# Shaping a minibinder for flagellar FliJ

Target, the flagellar FliJ protein from the PVC group: MKKFSFSFQYLLDARRAKEQAAEHALRMAASALAETERSLNVMSEMRAQQTRALEKMTGVVRAQAYLIGRSGIDFIQQEIDALKQTCRSQAEAVEECRVALRKEVSARRILENLCERERTEWAEALQVEEQKQMDELAVIRWSRQEMGR

Starting binder, 65 residues: MSREERERARRATRELLRHYRAAFRFMRRRGRLDSDEDVPKIFANLRRLARLTGISPEEFARLMR

Predicted complex (target, then binder):
């Protein structure tokens, strides 16, 4: 027979597993967002470099050549805009994962608090039993002292 | 147009082409380049820009490889 056994151990174990799954989902979502953010930063720097290069052409080339160069910058901007939209969607997914994780953490903590309460009650019951045994021994010892006289 | 202006335009065009090459290679690695119908048009425009600014077809091919 075990000394202490939590009444809802199976449910606590299930909540811990769900919490781990929620943590994993959050890590995956955050990693995807971080990758998209890195891509957006790279594309933004490339667009800036292309813009600076095109600006160096201003005043030294015919308008036709400028317009040709600009069309490629507009293409890069379209890709940047698509990446920005992806970032917004992924940030929403990350926030959803955070909410889910907070929910599982709270559920697990409720069960752990209950487990600690049960452990405390069990420990108090054990202490009462031990004190009772010590009191019984003291009575026996007192009785033996009186008889030995 | 002066010789100095032509050289500045050529240098600026080379710089621009190198930046486009980097962007296209980045997009290819992400799988985005082959699905865009505008990419062939952009390459044709860049080739035309190179010609207008005095970059040979051979140099253009090397820069955009």
């Amino acid at each position: 027979m075990k000394k202490f056994s939590f009444s809802f151990q199976y449910l606590l174990d299930a909540r811990r597993a769900k919490e781990q799954a929620a943590e994993h989902a959050l890590r995956m979502a955050a990693s995807a967002l971080a990758e998209t953010e890195r891509s957006l930063n790279v594309m933004s720097e490339m667009r800036a470099q292309q813009t600076r290069a095109l600006e160096k052409m201003t005043g030294v080339v015919r308008a036709q050549a400028y317009l040709i160069g600009r069309s490629g910058i507009d293409f890069i901007q379209q890709e940047i805009d698509a990446l920005k939209q992806t970032c917004r969607s992924q940030a929403e997914a990350v926030e959803e994962c955070r909410v889910a994780l907070r929910k599982e953490v709270s559920a697990r903590r409720i069960l752990e608090n209950l487990c600690e309460r049960e452990r405390t009650e069990w420990a108090e019951a054990l202490q009462v039993e031990e004190q009772k045994q010590m009191d019984e021994l003291a009575v026996i010892r007192w009785s033996r002292q009186e008889m030995g006289r | 147009m002066s010789r100095e202006e032509r050289e500045r335009a050529r240098r600026a065009t080379r710089e621009l082409l190198r930046h486009y090459r980097a962007a296209f290679r980045f997009m290819r690695r992400r799988g985005r380049l082959d699905s865009d119908e505008d990419v062939p048009k952009i390459f044709a425009n860049l080739r035309r820009l190179a010609r207008l600014t005095g970059i040979s077809p051979e140099e253009f091919a090397r820069l955009m490889r």

The site is a largely helical surface of FliJ, running from about Thr36 to Leu83 and including a loop around Val60. It mixes nonpolar side chains such as Met46, Ile68 and Phe75 with polar and charged ones such as Gln50, Lys56 and Glu79. The binder meets it mainly with two helices and their connecting loop.

All structures and binding effects here are computed, and none has been tested by experiment. Each variant is made from the running best, initially the starting binder, and compared with it.

## 1. A23V

Binder Ala23, in helix 1, only grazes target Met46, Gln50 and Ile76. What does valine do here?

Prediction: The variant binds more weakly and is set aside. Val23 reaches target Met46, Phe75 and Ile76, but binder Met27 loses target Met43. A branched side chain may crowd its neighbors in this space.

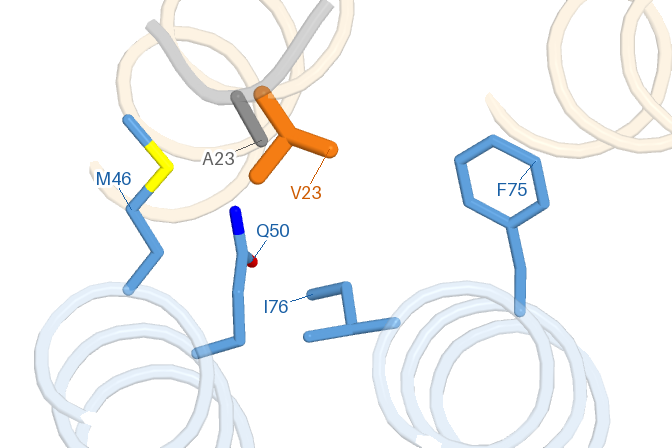
A23V near target Met46, Gln50, Phe75 and Ile76, with the old side chain gray, the new one orange and target residues blue. Dashes in these pictures mark polar contacts in a single prediction; some don't hold up in repeat predictions, and the text doesn't count them.

## 2. E15K+F26L+L49I

Binder Glu15 forms a salt bridge with target Lys56, Phe26 covers target Ser39, Val42, Met43 and Met46, and Leu49 touches target Met57 and Ala65. How do the replacements fare together?

Prediction: The effect is strongly negative, and no reliable bound arrangement emerges. Placing lysine opposite target Lys56 could turn attraction into repulsion, though the other replacements may share the blame.

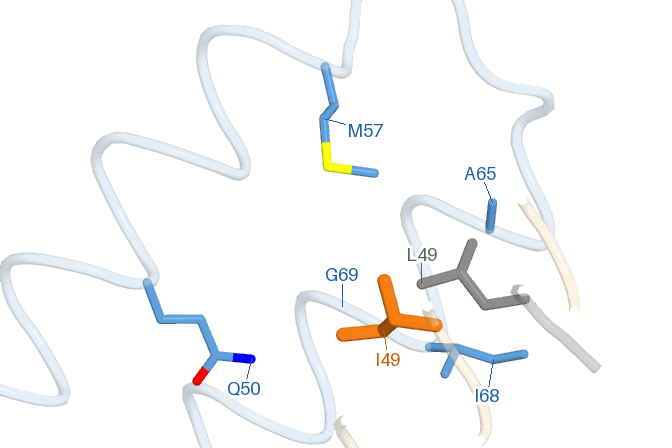
L49I near target Met57, Ala65 and Ile68.

## 3. I42D

Binder Ile42, in helix 2, rests against target Phe75. What happens with aspartate?

Prediction: Binding weakens. Asp42 hydrogen-bonds to target Ser71 but leaves Phe75, as does binder Asp36. The new bond probably cannot repay the loss of nonpolar cover on the ring.

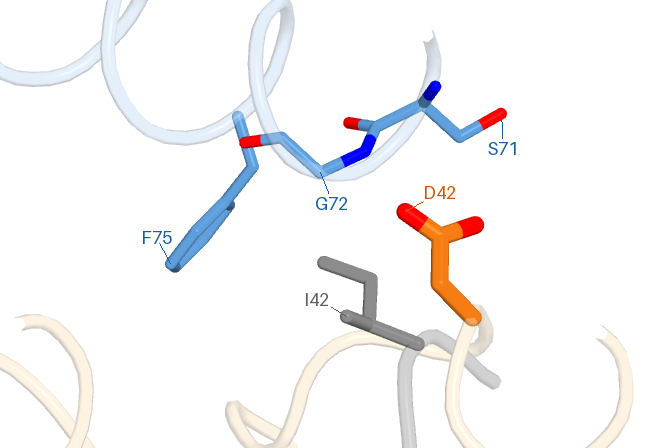
I42D beside target Ser71, Gly72 and Phe75.

## 4. A23P+I42Y+N45D

Binder Ala23 sits near target Ile76, Ile42 touches target Phe75, and Asn45 touches target Ile68. What follows from replacing all three?

Prediction: This variant binds far more weakly, and its position on FliJ is uncertain. Proline, which lacks a backbone NH, may disrupt helix 1, but its part cannot be separated here.

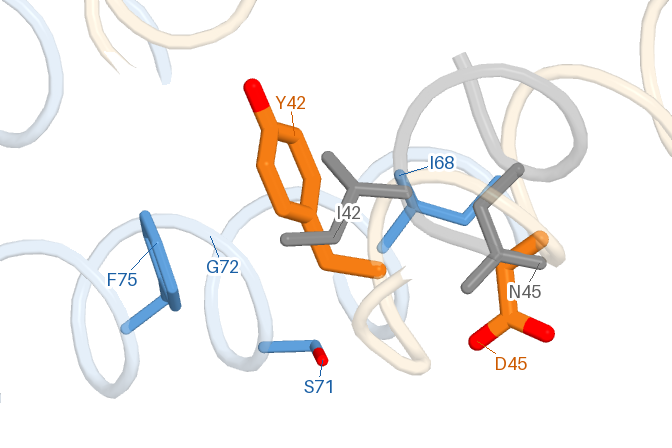
I42Y and N45D near target Ile68, Ser71, Gly72 and Phe75.

## 5. Y20K

Binder Tyr20, in helix 1, lies against target Gln50 and Gly72 and hydrogen-bonds to the target backbone at Gly69, Gly72 and Ile73. How does lysine compare?

Prediction: The effect is large and negative, with no dependable model of the complex. A likely cause is the cost of burying a charge among uncharged target residues.

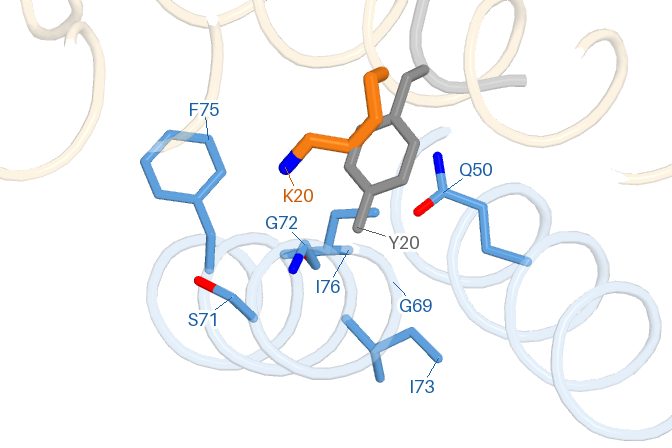
Y20K near target Gln50, Gly69, Gly72, Phe75 and Ile76.

## 6. D36N

Binder Asp36, in the connecting loop, touches target Phe75 and lies close to target Glu79. What does the matching amide do?

Prediction: The variant binds more tightly and becomes the running best. Asn36 keeps the Phe75 contact, and removing a negative charge probably relieves repulsion from Glu79. Elsewhere, binder Leu52 gains target Gln64 while binder Asn45 loosens from target Ile68.

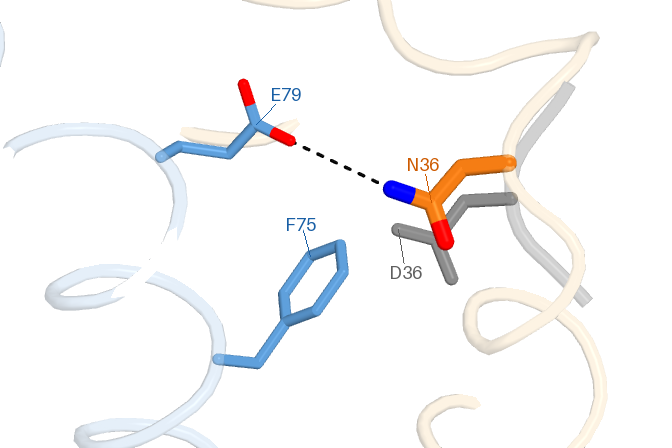
D36N beside target Phe75 and Glu79.

## 7. R8Q+H19R+Y20M

In helix 1, binder Arg8 touches target Val60, His19 touches target Gln49 and Gln50, and Tyr20 bonds to the target backbone around Gly72. What is the combined effect?

Prediction: It is positive, and all three replacements are carried forward. Gln8 stays on target Val60, Arg19 hydrogen-bonds to target Gln49, and Met20 nestles against target Gly72, Phe75 and Ile76. Binder Leu16 also gains a backbone hydrogen bond to target Gln50. Nonpolar fit may outweigh the lost tyrosine bonds, although this variant isolates no single replacement.

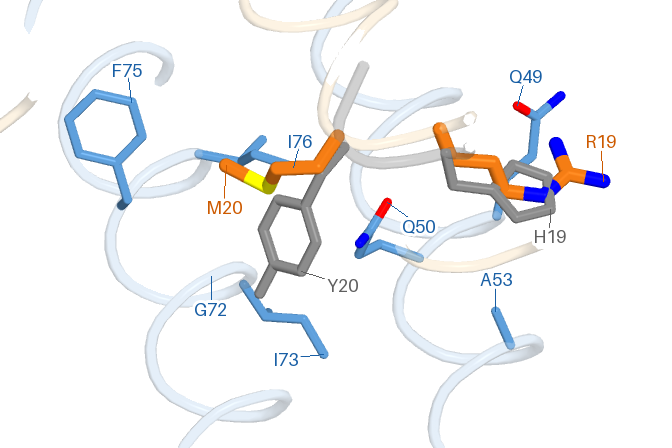
Y20M and H19R near target Gln49, Gln50, Gly72, Phe75 and Ile76.

## 8. D38R+N45D+L52S

In helix 2, binder Asp38 skims target Phe75 and Gln78, Asn45 skims target Ile68 and Ser71, and Leu52 leans on target Gln64 and Ala65. How does binding respond?

Prediction: It is about unchanged, so the running best stands. Arg38 lies against target Phe75 and hydrogen-bonds to Gln78, and Asp45 meets target Ile68, but Ser52 makes no lasting contact. Gains and losses may cancel.

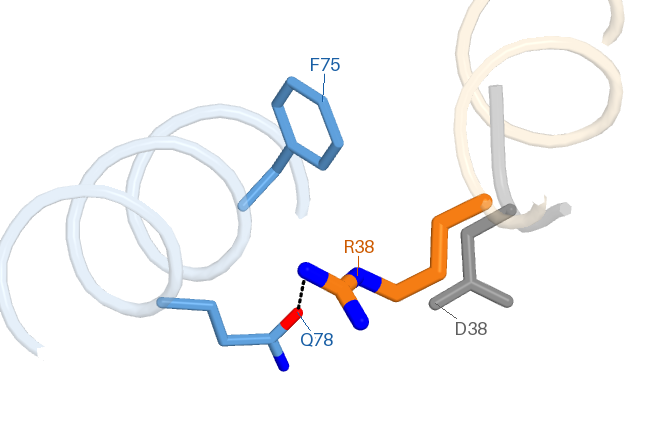
D38R beside target Phe75 and Gln78.

## 9. E7A

Binder Glu7, in helix 1, has no consistent contact with FliJ. What does alanine change?

Prediction: The effect is roughly neutral, and the replacement is not kept. Ala7 also stays clear of the target, which probably explains the result.

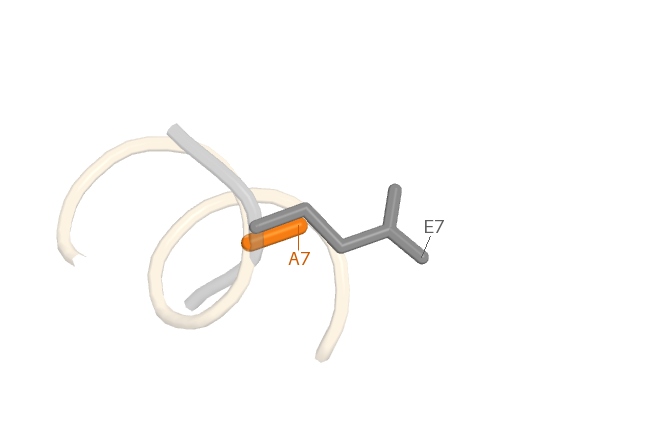
E7A, with no target residue close enough to be drawn.

## 10. A9G+D38R+N45D

Binder Ala9 brushes target Val60 and Val61, while Asp38 and Asn45 lightly touch the target around Phe75 and Ile68, respectively. How does this combination fare?

Prediction: It binds more tightly and is the new running best. Arg38 again reaches target Phe75 and bonds to Gln78, while Gly9 and Asp45 remain marginal. Arginine's long reach is a plausible contributor, but it is not tested alone. Variant 8 differs at both positions 9 and 52, so the comparison cannot assign credit.

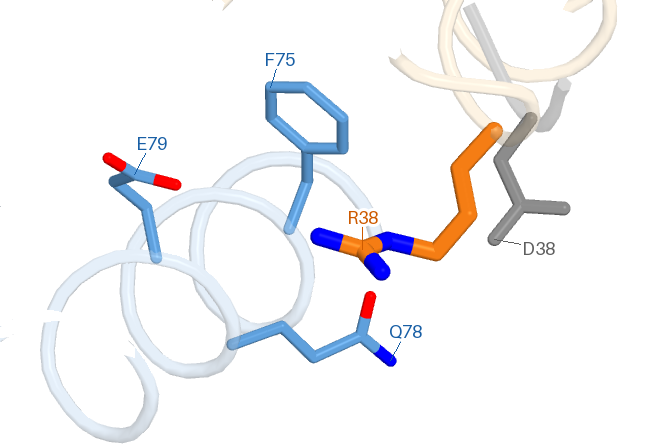
D38R near target Phe75, Gln78 and Glu79.

## 11. Q8L+A12S+M20N

Binder Gln8 touches target Val60, Ala12 touches target Lys56 and Met57, and Met20 covers target Gly72, Phe75 and Ile76. What do these replacements bring?

Prediction: Binding is much weaker. Leu8 and Ser12 keep the old contacts, but Asn20 gives up the nonpolar patch for a hydrogen bond to target Gln50. That exchange is the likeliest cause, though unproven.

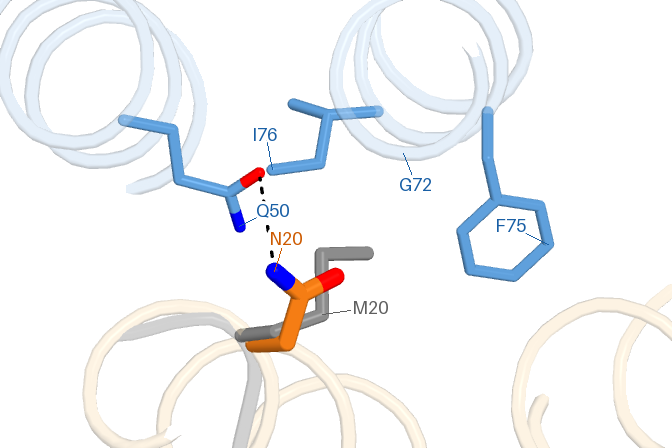
M20N near target Gln50, Gly72, Phe75 and Ile76.

## 12. A23P

Binder Ala23 now sits against target Ile76. What does proline do by itself?

Prediction: The effect is strongly negative. Pro23 touches target Met46 and Ile76, but binder Arg19 loses its bond to target Gln49, and binder Met20 loses target Phe75. Losses on the preceding turn suggest that proline distorts the helix.

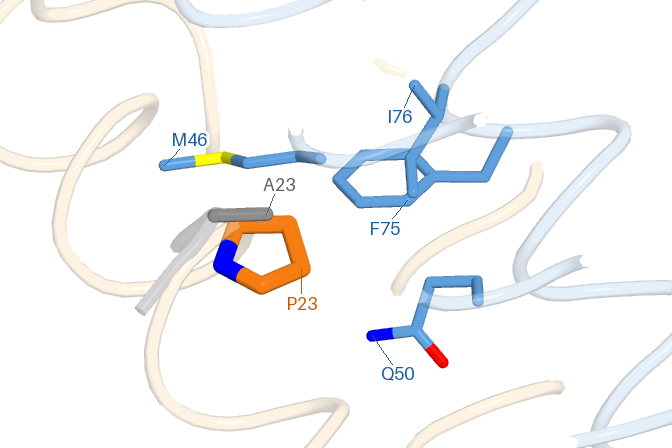
A23P near target Met46, Gln50, Phe75 and Ile76.

## 13. M20Y

Binder Met20 lies across target Gly72, Phe75 and Ile76. What happens when the original tyrosine returns?

Prediction: The variant binds more weakly. Tyr20 regains its bonds to the target backbone but leaves Phe75 and Ile76, and binder Leu16 loses its bond to target Gln50. This single replacement supports the idea that flexible methionine fits better than a rigid ring.

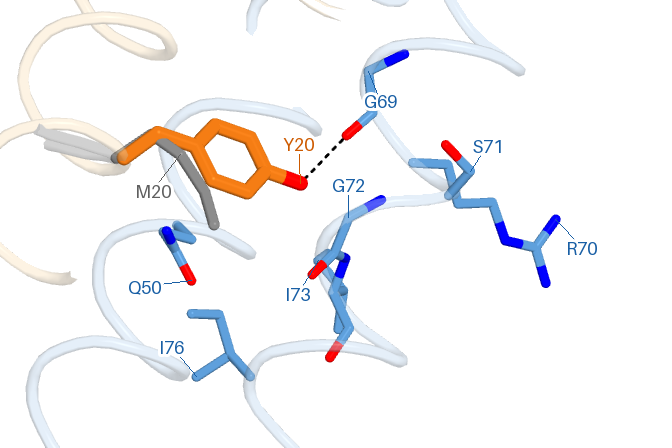
M20Y near target Gln50, Gly69, Gly72, Ile73 and Ile76.

## 14. Q8E+T13V+M20L

Binder Gln8 touches target Val60, Thr13 just reaches target Met57 and Val61, and Met20 meets target Gly72, Phe75 and Ile76. What is the net effect?

Prediction: It is negative. Val13 gains target Ala65 and Ile68, but Glu8 leaves the target and Leu20 misses target Phe75. Leucine's shorter, branched shape or the new charge near target Val60 could be responsible.

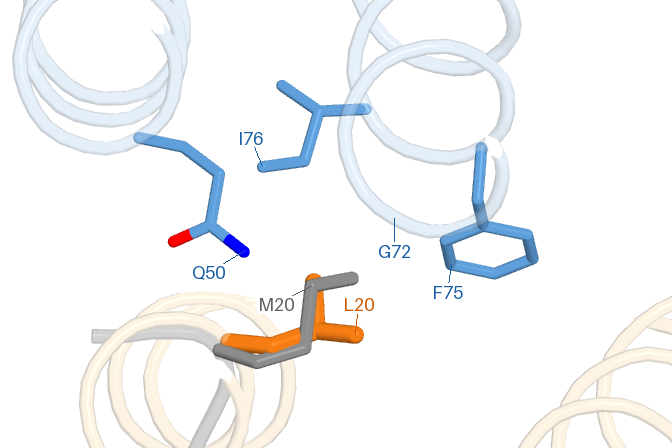
M20L near target Gln50, Gly72, Phe75 and Ile76.

## 15. L16M+A22V+F26L

In helix 1, binder Leu16 contacts target Gln50, Ala53, Leu54 and Gly69, Ala22 grazes target Met46, and Phe26 spans target Ser39, Val42, Met43 and Met46. How do different nonpolar shapes compare?

Prediction: The variant binds more weakly. Met16 trades target Ala53 for Met57, and Val22 meets target Met46 while Leu26 loses it. Binder Glu15 also loosens against target Ala53 and Lys56. The helix may sit less well, but the contacts identify no single cause.

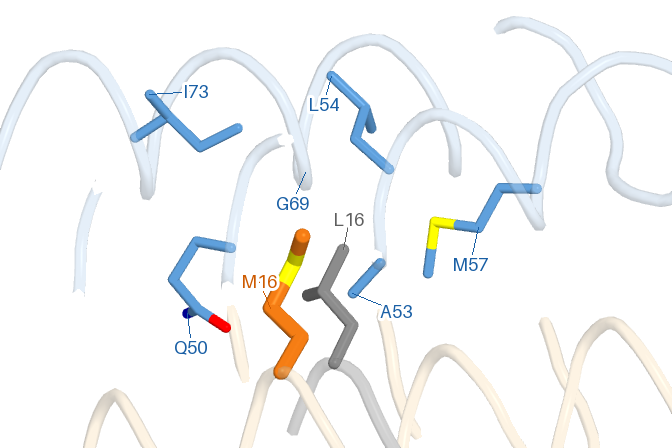
L16M near target Gln50, Ala53, Leu54, Met57 and Gly69.

## 16. R19F+I42L+L49I

Binder Arg19 hydrogen-bonds to target Gln49, Ile42 touches target Ser71 and Phe75, and Leu49 touches target Ala65 and Ile68. What results from these replacements?

Prediction: The effect is negative. Phe19 touches target Gln49 and Ala53 but cannot make the side-chain bond, Leu42 loses target Ser71, and Ile49 loses target Ala65. Several small losses probably add up.

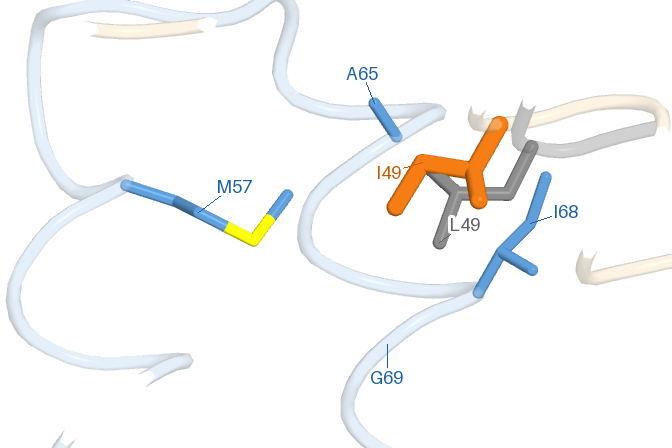
L49I near target Met57, Ala65, Ile68 and Gly69.

## The overall best

Variant 10 carries R8Q+A9G+H19R+Y20M+D36N+D38R+N45D. Its interface is modeled with confidence, and it is predicted to bind far more tightly than the starting binder.

Final sequence: MSREEREQGRRATRELLRRMRAAFRFMRRRGRLDSNERVPKIFADLRRLARLTGISPEEFARLMR

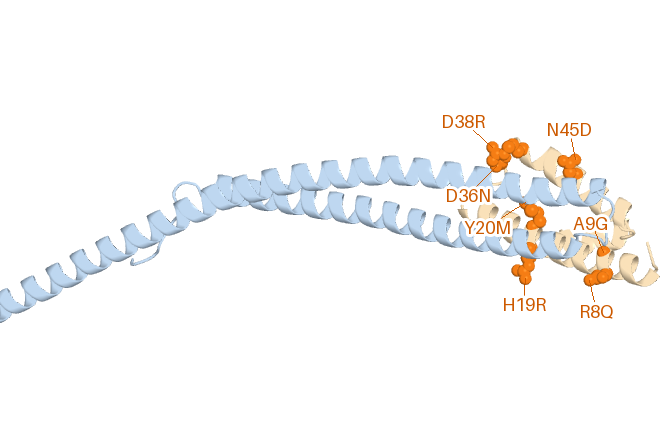
The final complex, with the target pale blue, the binder pale orange and side chains that differ from the start as orange spheres.

## What FliJ wants from a binder

The predictions favor nonpolar cover for target Phe75 and Ile76. Binder Met20 reaches both, and Phe24, Met27, Val39 and Ile42 surround Phe75. Single replacements support methionine at binder position 20, small alanine at 23, nonpolar isoleucine at 42 and a neutral amide at 36, near target Glu79.

With evidence only from combined replacements, the models also favor keeping aromatic Phe26 near target Met43 and Met46, and leucines at binder positions 16, 49 and 52. Polar pairings complete the modeled interface: binder Glu15 with target Lys56, Arg19 with target Gln49, Arg32 with target Glu79, and Arg38 with target Gln78.

The predictions argue against proline or valine at binder position 23, lysine at 20, aspartate at 42, and like charges facing each other. On this surface, an added hydrogen bond does not appear to compensate for lost nonpolar contact with target Phe75.